Mutating a minibinder against a bacterial phosphoesterase

The target was a bacterial phosphoesterase with this sequence: MKIVVMSDTHLERVTDRFESLCAAYCEGADLVIHLGDWARHSVLNFLERYPLEAVAGNMDDSGIHERLPVKKVIRVRGHRLGIIHGWGSPVGLRHRLMDEFENVEAILFGHTHQALQLVEHGIFWFNPGSVYLGRGERANSLGILNIEDRITGEIVTL

The binder started as: QEVDYEELSGESPEEAWQALLDYLREHHPDLYERYRNRPYVNVIVRTPDGVYWFRNGKLYRRR

Predicted complex (target, then binder):
Amino acid sequence: MKIVVMSDTHLERVTDRFESLCAAYCEGADLVIHLGDWARHSVLNFLERYPLEAVAGNMDDSGIHERLPVKKVIRVRGHRLGIIHGWGSPVGLRHRLMDEFENVEAILFGHTHQALQLVEHGIFWFNPGSVYLGRGERANSLGILNIEDRITGEIVTL
Amino acid sequence: QEVDYEELSGESPEEAWQALLDYLREHHPDLYERYRNRPYVNVIVRTPDGVYWFRNGKLYRRR
Repeated sequence: MKIVVMSDTHLERVTDRFESLCAAYCEGADLVIHLGDWARHSVLNFLERYPLEAVAGNMDDSGIHERLPVKKVIRVRGHRLGIIHGWGSPVGLRHRLMDEFENVEAILFGHTHQALQLVEHGIFWFNPGSVYLGRGERANSLGILNIEDRITGEIVTL
Repeated sequence: QEVDYEELSGESPEEAWQALLDYLREHHPDLYERYRNRPYVNVIVRTPDGVYWFRNGKLYRRR
């Protein structure tokens, strides 16, 4: 299974740039994951054209929170992945996120806007970074996961 | 929440699509009529039993 992982889009609307990015990366994917901080319902509505699993972020309004959970577990062929936005200081964040899940092989998270891929405490940690920087003026990064016998990841600089 | 993705791809994309249509004919005849003549590229079938994603020659069920 090939998964495109996005976080922290912070878009007020669906732009032509975002549509083109999704056409380039999401058409070939089996699943799209968005880790929160959308910012608007229109972005969520647009991504629902793909197979989508998603969570709400800290800056998302009550309308997003009514539609999306704050955390979720995705199971693919016995591999269990926790997805969550995250909160608070980057310091000690992964330690706090460990407490949110049981028996997961991977934790996908956002919030920090900093791409991360590492294995720690038997967990595959993955942060795709923020899709955009500033007020959507500069594209930054997204993630690609492949789930077969094992989980592998790649950070794509945009 | 927890969701499960199961790959239901057969020996070929055509066989997997036909298996889905056979299931719909038996269990969801209205959905069968909707999908029986559609191209099986990038198709999403929403049923009471789960969501079926036919995409890039693969079939997944989300429950």

All structures were computed rather than measured, as was every verdict on whether binding rose, fell or held steady.

The first candidate, E6G+W53Y, was predicted to bind far more weakly than the starting design, which served as the reference. Binder Trp53 had rested against target Pro51, while Glu6, in the binder's first strand, had no steady partner. The mutant could not be placed reliably on the target, so its contacts were unknown. Glycine may have loosened the strand, but its effect could not be separated from that of the smaller ring.

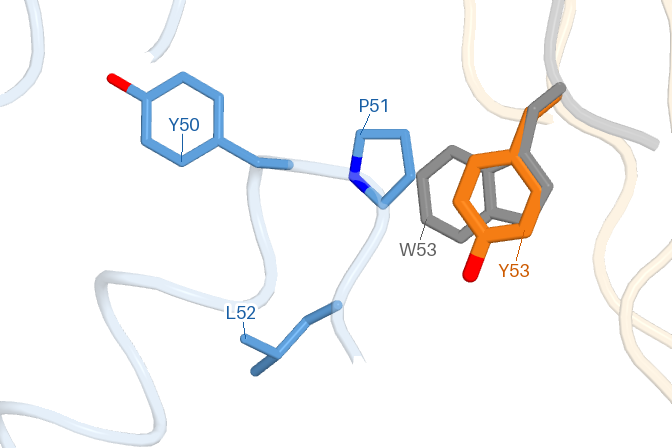
W53Y is shown with the old side chain in gray, the new one in orange, and target Tyr50, Pro51 and Leu52 in blue. Throughout, dashed lines are the polar contacts of just the one model drawn; the text follows the consensus of the predictions, so the two can differ.

Y5H+S9P sharply weakened predicted binding. Binder Tyr5 had packed against target Met1, Leu31, Glu53, Ile74 and Val76, hydrogen bonded to Glu53 and paired its backbone with Arg75. No dependable complex remained. Histidine, smaller and more polar, probably suited this largely hydrophobic patch poorly, though proline could also have distorted the binder loop at Ser9, which had no regular target contact.

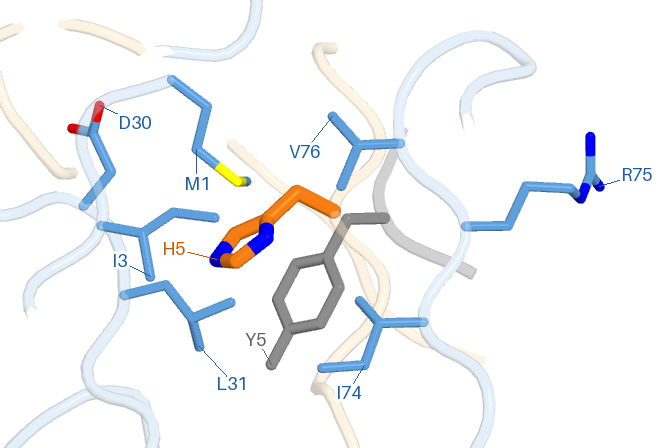
Y5H is overlaid on the reference pose near target Met1, Leu31, Ile74 and Val76.

With E2H+K58P, predicted binding fell steeply. Binder Glu2 had lain against target Val73 and formed a salt bridge with Arg80, and binder Lys58 had bridged to target Asp30. Removing both charges, and putting proline into the binder's fourth strand, could explain why no clear binding mode emerged.

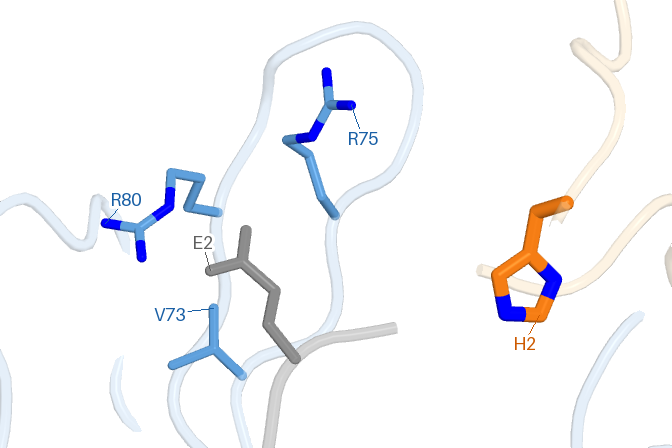
E2H is overlaid on the reference pose beside target Val73, Arg75 and Arg80.

R55N+N56Y was expected to weaken binding greatly. Arg55, in the binder's third strand, had hydrogen bonded to the backbone of target Cys26, Glu27 and Ala29, packed against Glu27 and Pro51, and formed a salt bridge with Glu27. Binder Asn56 had also bonded to that glutamate's backbone. Asparagine lacks arginine's reach and charge, so this network was probably lost, although the mutant's placement was too uncertain to tell.

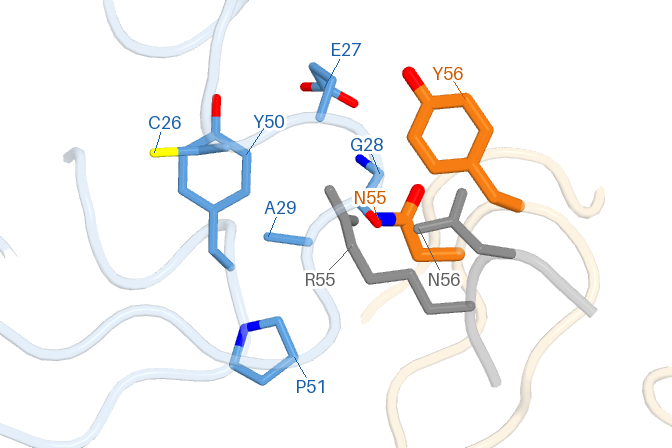
R55N+N56Y appears with target Cys26, Glu27, Gly28, Ala29 and Pro51.

Q1W+V3D brought a large drop in computed binding. Binder Gln1 had touched target Pro69 and made a backbone hydrogen bond with Val73. Binder Val3 had packed against target Glu53 and Ile74 while pairing with the backbone of Val73 and Arg75, as neighboring strands do in a sheet. The mutant had no trustworthy fit. Aspartate is a poor strand former and may also have been repelled by target Glu53.

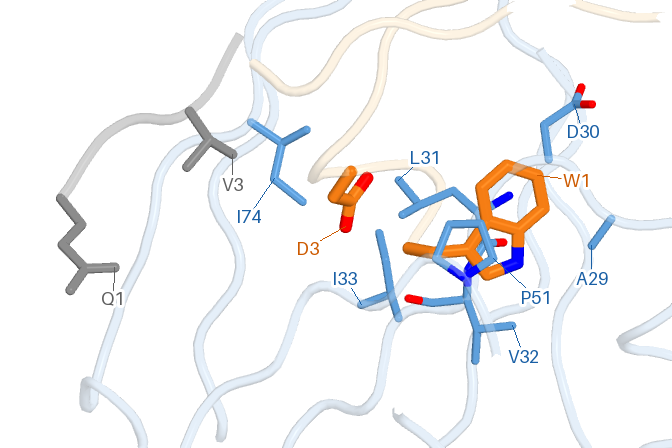
Q1W+V3D is superimposed on the reference pose with target Asp30, Leu31, Pro51 and Ile74.

For V3P+W53Y, the prediction was much weaker binding. Neither the strand pairing of binder Val3 nor the contact of binder Trp53 with target Pro51 had a confirmed counterpart in the mutant. Proline has no backbone NH to donate, which made disrupted pairing a plausible cause, though the two mutations were not separated.

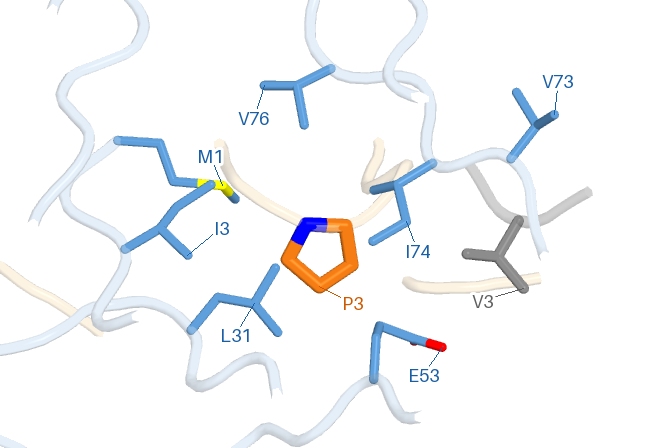
V3P is laid onto the reference pose near target Glu53, Val73 and Ile74.

I44L+K58R weakened modelled binding severely. Ile44, in the binder's second strand, had only grazed target Arg49, and binder Lys58 had paired with target Asp30. Leucine kept the hydrophobicity and arginine kept the charge, yet no convincing complex was found. The contacts did not explain this result.

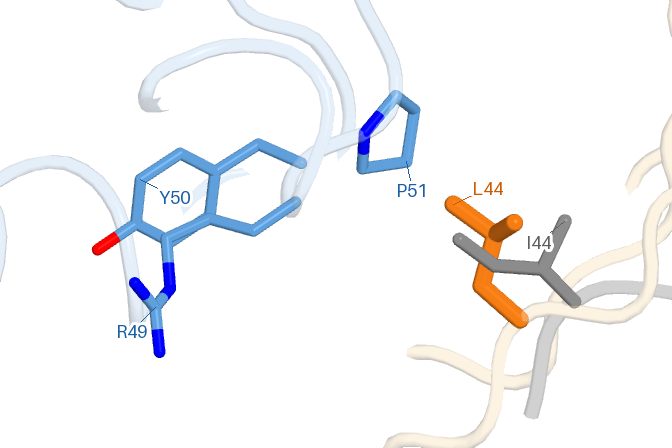
I44L is shown beside target Arg49, Tyr50 and Pro51.

The candidate E2V+V3E was predicted to weaken binding drastically. It swapped two neighbors in the binder's first strand, and where the mutant sat on the target was unclear. Adjacent side chains in a strand point in opposite directions, so the swap presumably took the acid away from target Arg80 and put it where valine had nestled against target Glu53 and Ile74. An attraction between charges may thus have been traded for a repulsion.

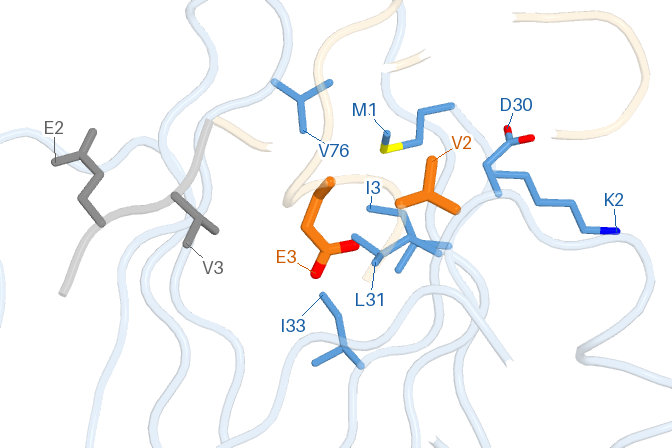
E2V+V3E is superimposed on the reference pose with target Met1, Asp30, Leu31 and Val76.

Q1A+I44L was predicted to bind far less tightly. Alanine would have offered target Pro69 less surface than binder Gln1 had, while still permitting the backbone bond to target Val73. Leucine, which favors strands less than isoleucine, might have unsettled the binder around position 44. Without a reliable placement, both explanations stayed tentative.

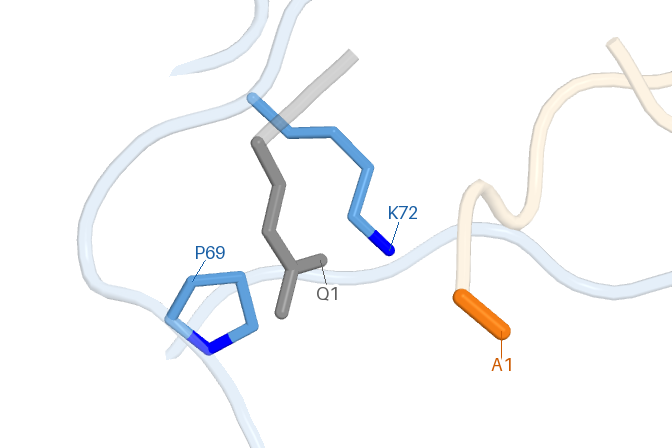
Q1A is overlaid on the reference pose near target Pro69 and Lys72.

N37D+W53Y was predicted to strengthen binding and became the new reference. Binder Tyr53 rested against target Pro51 as tryptophan had, and aromatic rings generally stack well on proline. Position 37, in a binder loop, had no lasting target contact as either asparagine or aspartate. The contacts therefore did not explain the gain, and neither mutation could be credited alone. Since tyrosine was acceptable here, E6G and V3P became the likelier causes of the earlier losses involving W53Y.

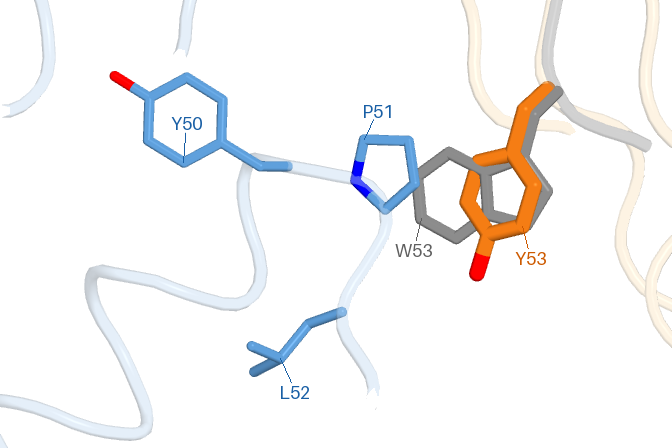
W53Y appears next to target Tyr50, Pro51 and Leu52.

Y5F+Y60Q, made on that new reference, greatly weakened computed binding. Phenylalanine kept the ring of binder Tyr5 but lacked the hydroxyl that presumably made its hydrogen bond to target Glu53. Glutamine removed the ring of binder Tyr60, which had lain against target Met1 and Asp30 from the fourth strand. Either loss, or both, could have accounted for the absence of a well-defined complex.

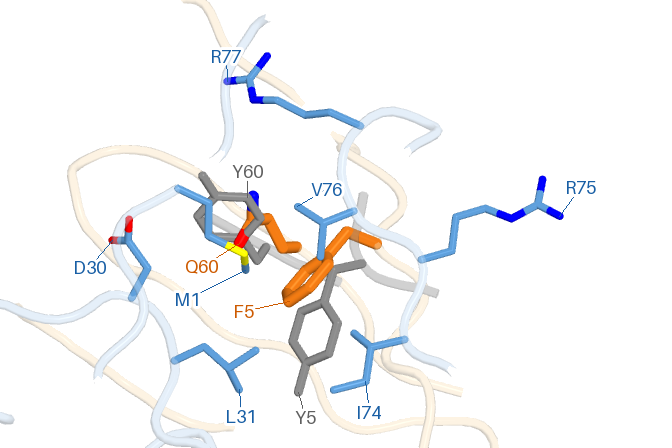
Y5F+Y60Q is laid onto the reference pose with target Met1, Asp30, Leu31 and Ile74.

With D4A+E7Q, binding was expected to be much weaker. Both sites were in the binder's first strand. Asp4, which had formed a salt bridge with target Arg75 in the starting design, simply leaned against it in the reference, and Glu7 just brushed target Arg77. The mutant's contacts could not be established. Removing two negative charges beside these arginines may have cost more attraction than such modest contacts suggested.

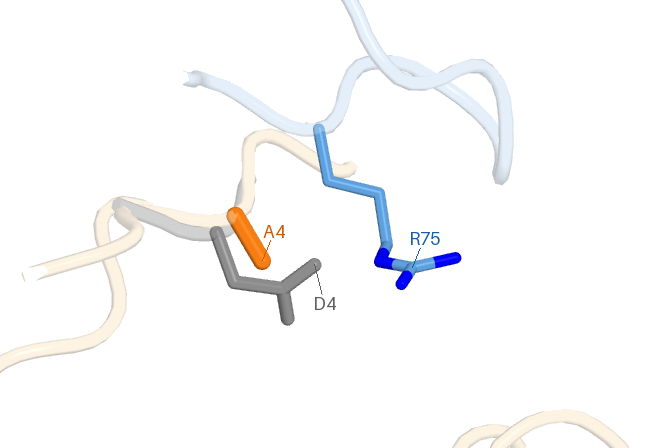
D4A is shown beside target Arg75.

I44R+Y52L strengthened predicted binding, and both mutations were carried forward into the reference. Binder Ile44 had only skimmed target Glu48, Arg49 and Tyr50, whereas Arg44 hydrogen bonded to the backbone of Glu48 and Tyr50. Arginine's long reach and multiple donors suit the carbonyls exposed where a helix gives way to a loop. Binder position 52 had no steady target partner before or after. The new bonds were thus the likelier source of the gain, though Leu52 could have helped from within the binder.

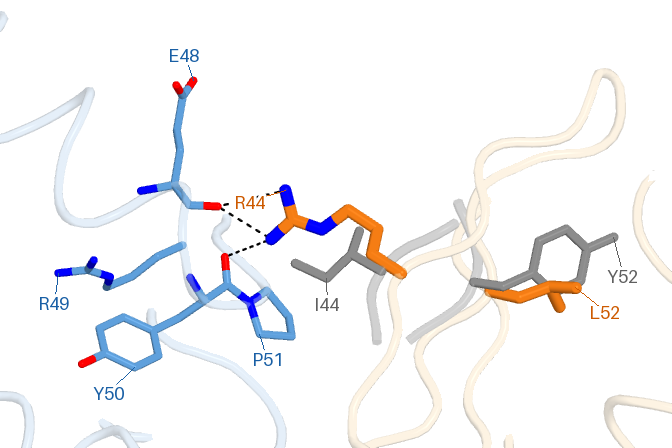
I44R+Y52L appears with target Glu48, Arg49, Tyr50 and Pro51.

V3Q+N56H left modelled binding far below that of the updated reference. Binder Val3 had still been packed against target Glu53 and Ile74, and binder Asn56 had touched target Gly28 as well as bonding to the Glu27 backbone. No credible arrangement was found for the mutant. Flexible, polar glutamine probably replaced valine poorly, in line with the other substitutions there, and histidine may have been too bulky against the target loop.

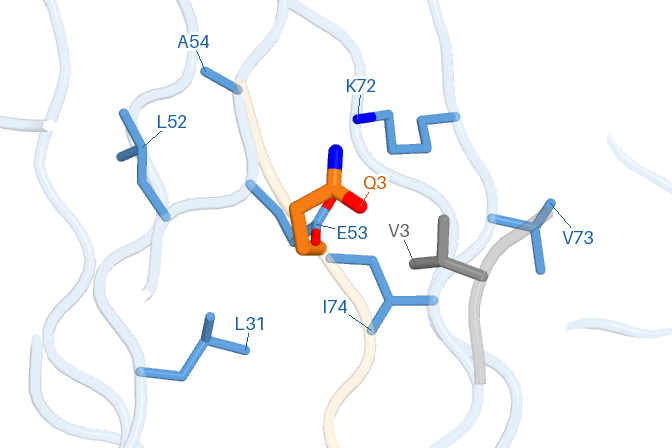
V3Q is overlaid on the reference pose near target Glu53, Val73 and Ile74.

For Q1M+E2M, computed binding weakened markedly. In the reference, binder Gln1 made only its backbone bond to target Val73, while binder Glu2 lay against Val73 and bridged to both target Arg75 and Arg80. Methionine could supply neither salt bridge. That was a reasonable explanation, since every mutation tried at position 2 had removed the charge, but the mutant's own contacts were unresolved.

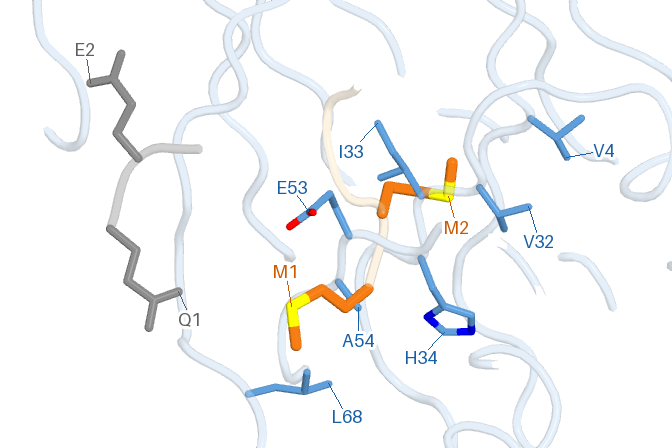
Q1M+E2M is superimposed on the reference pose with target Ile33, His34, Glu53 and Leu68.

E2P+D4P was predicted to weaken binding severely. It removed the salt bridges of binder Glu2 and the now faint contact between binder Asp4 and target Arg75, and it yielded no dependable complex. Two prolines flanking binder Val3 probably also bent the strand out of the shape needed to pair with the target.

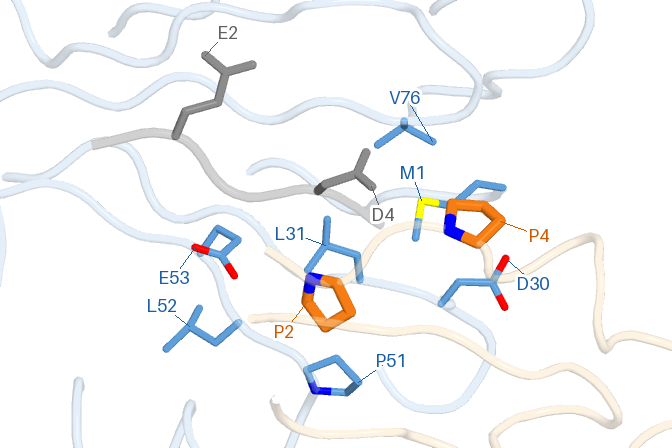
E2P+D4P is laid onto the reference pose with target Met1, Leu31, Glu53 and Val76.

Y23F+R62L caused a steep fall in predicted binding. Arg62, in the binder's fourth strand, had formed a salt bridge with target Glu53 while sitting near the like charge of target Lys72. Leucine would have removed both interactions, so the bridge may have mattered more than the repulsion. Tyr23, in the binder's first helix, had no regular target contact, but its hydroxyl might have supported the fold. The mutant could not be positioned with any certainty.

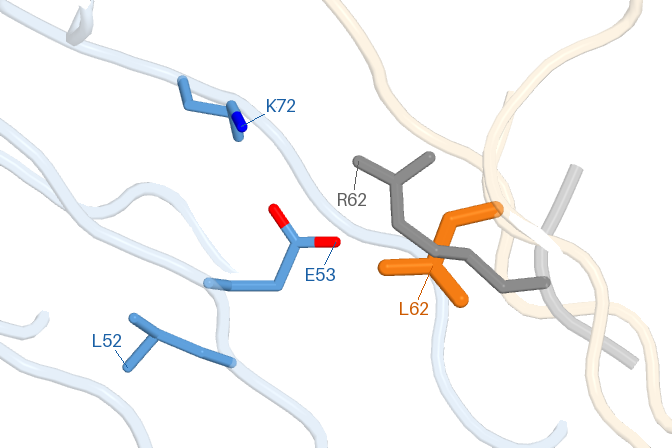
R62L is shown with target Leu52, Glu53 and Lys72.

D4L+R62D was expected to bind much more weakly than the reference. Binder Asp4 had made only glancing contact with target Arg75, and binder Arg62 had bridged to target Glu53. Aspartate at 62 could in principle have attracted target Lys72, but no reliable complex supported that. More likely it was repelled by Glu53, while leucine removed a negative charge near the target's arginines.

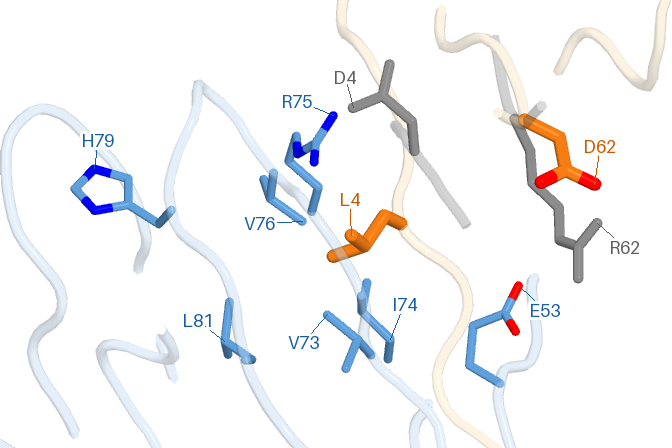
D4L+R62D is overlaid on the reference pose near target Glu53, Val73, Ile74 and Arg75.

The best design overall carried N37D+I44R+Y52L+W53Y. Its interface was modelled with confidence, and it was predicted to bind far more strongly than the starting design. Its sequence was: QEVDYEELSGESPEEAWQALLDYLREHHPDLYERYRDRPYVNVRVRTPDGVLYFRNGKLYRRR

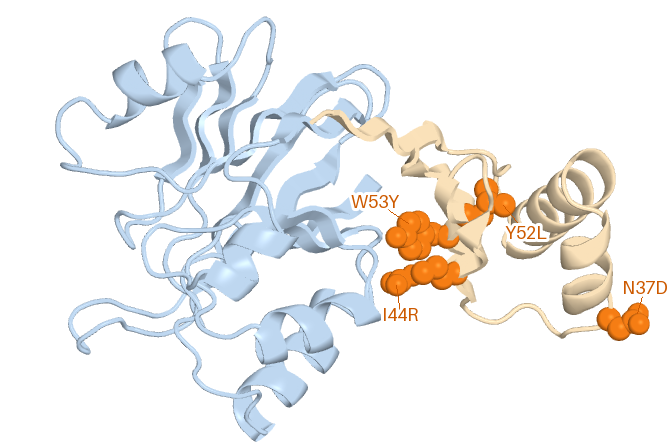
The whole final complex is shown with the target in pale blue, the binder in pale orange, and the side chains of N37D+I44R+Y52L+W53Y as orange spheres.

Against this target, the predictions favored a binder whose first strand paired with the backbone of target Val73 and Arg75. Along that strand, they favored an acid at position 2 for target Arg75 and Arg80, a compact hydrophobic valine at 3 against target Ile74, and tyrosine at 5 to cover target Met1, Leu31 and Ile74 while bonding to Glu53.

Elsewhere on the binder, the preferred design had aromatic rings at 53 and 60, against target Pro51 and Met1 respectively. Arginines at 44 and 55 reached the target backbone around Glu48 and Glu27, with binder Asn56 adding a bond at the latter site. Positive side chains at 55, 58 and 62 met target Glu27, Asp30 and Glu53.

The predictions disfavored candidates that put proline or glycine into the binder's strands, placed a polar or acidic residue at 3, replaced Tyr5, or removed or reversed the matching charges. Even conservative exchanges were not reliably tolerated. Because every candidate carried two mutations, these preferences for single positions remained inferences, but both predicted gains came with the strand pairing and the charged residues of the interface left in place.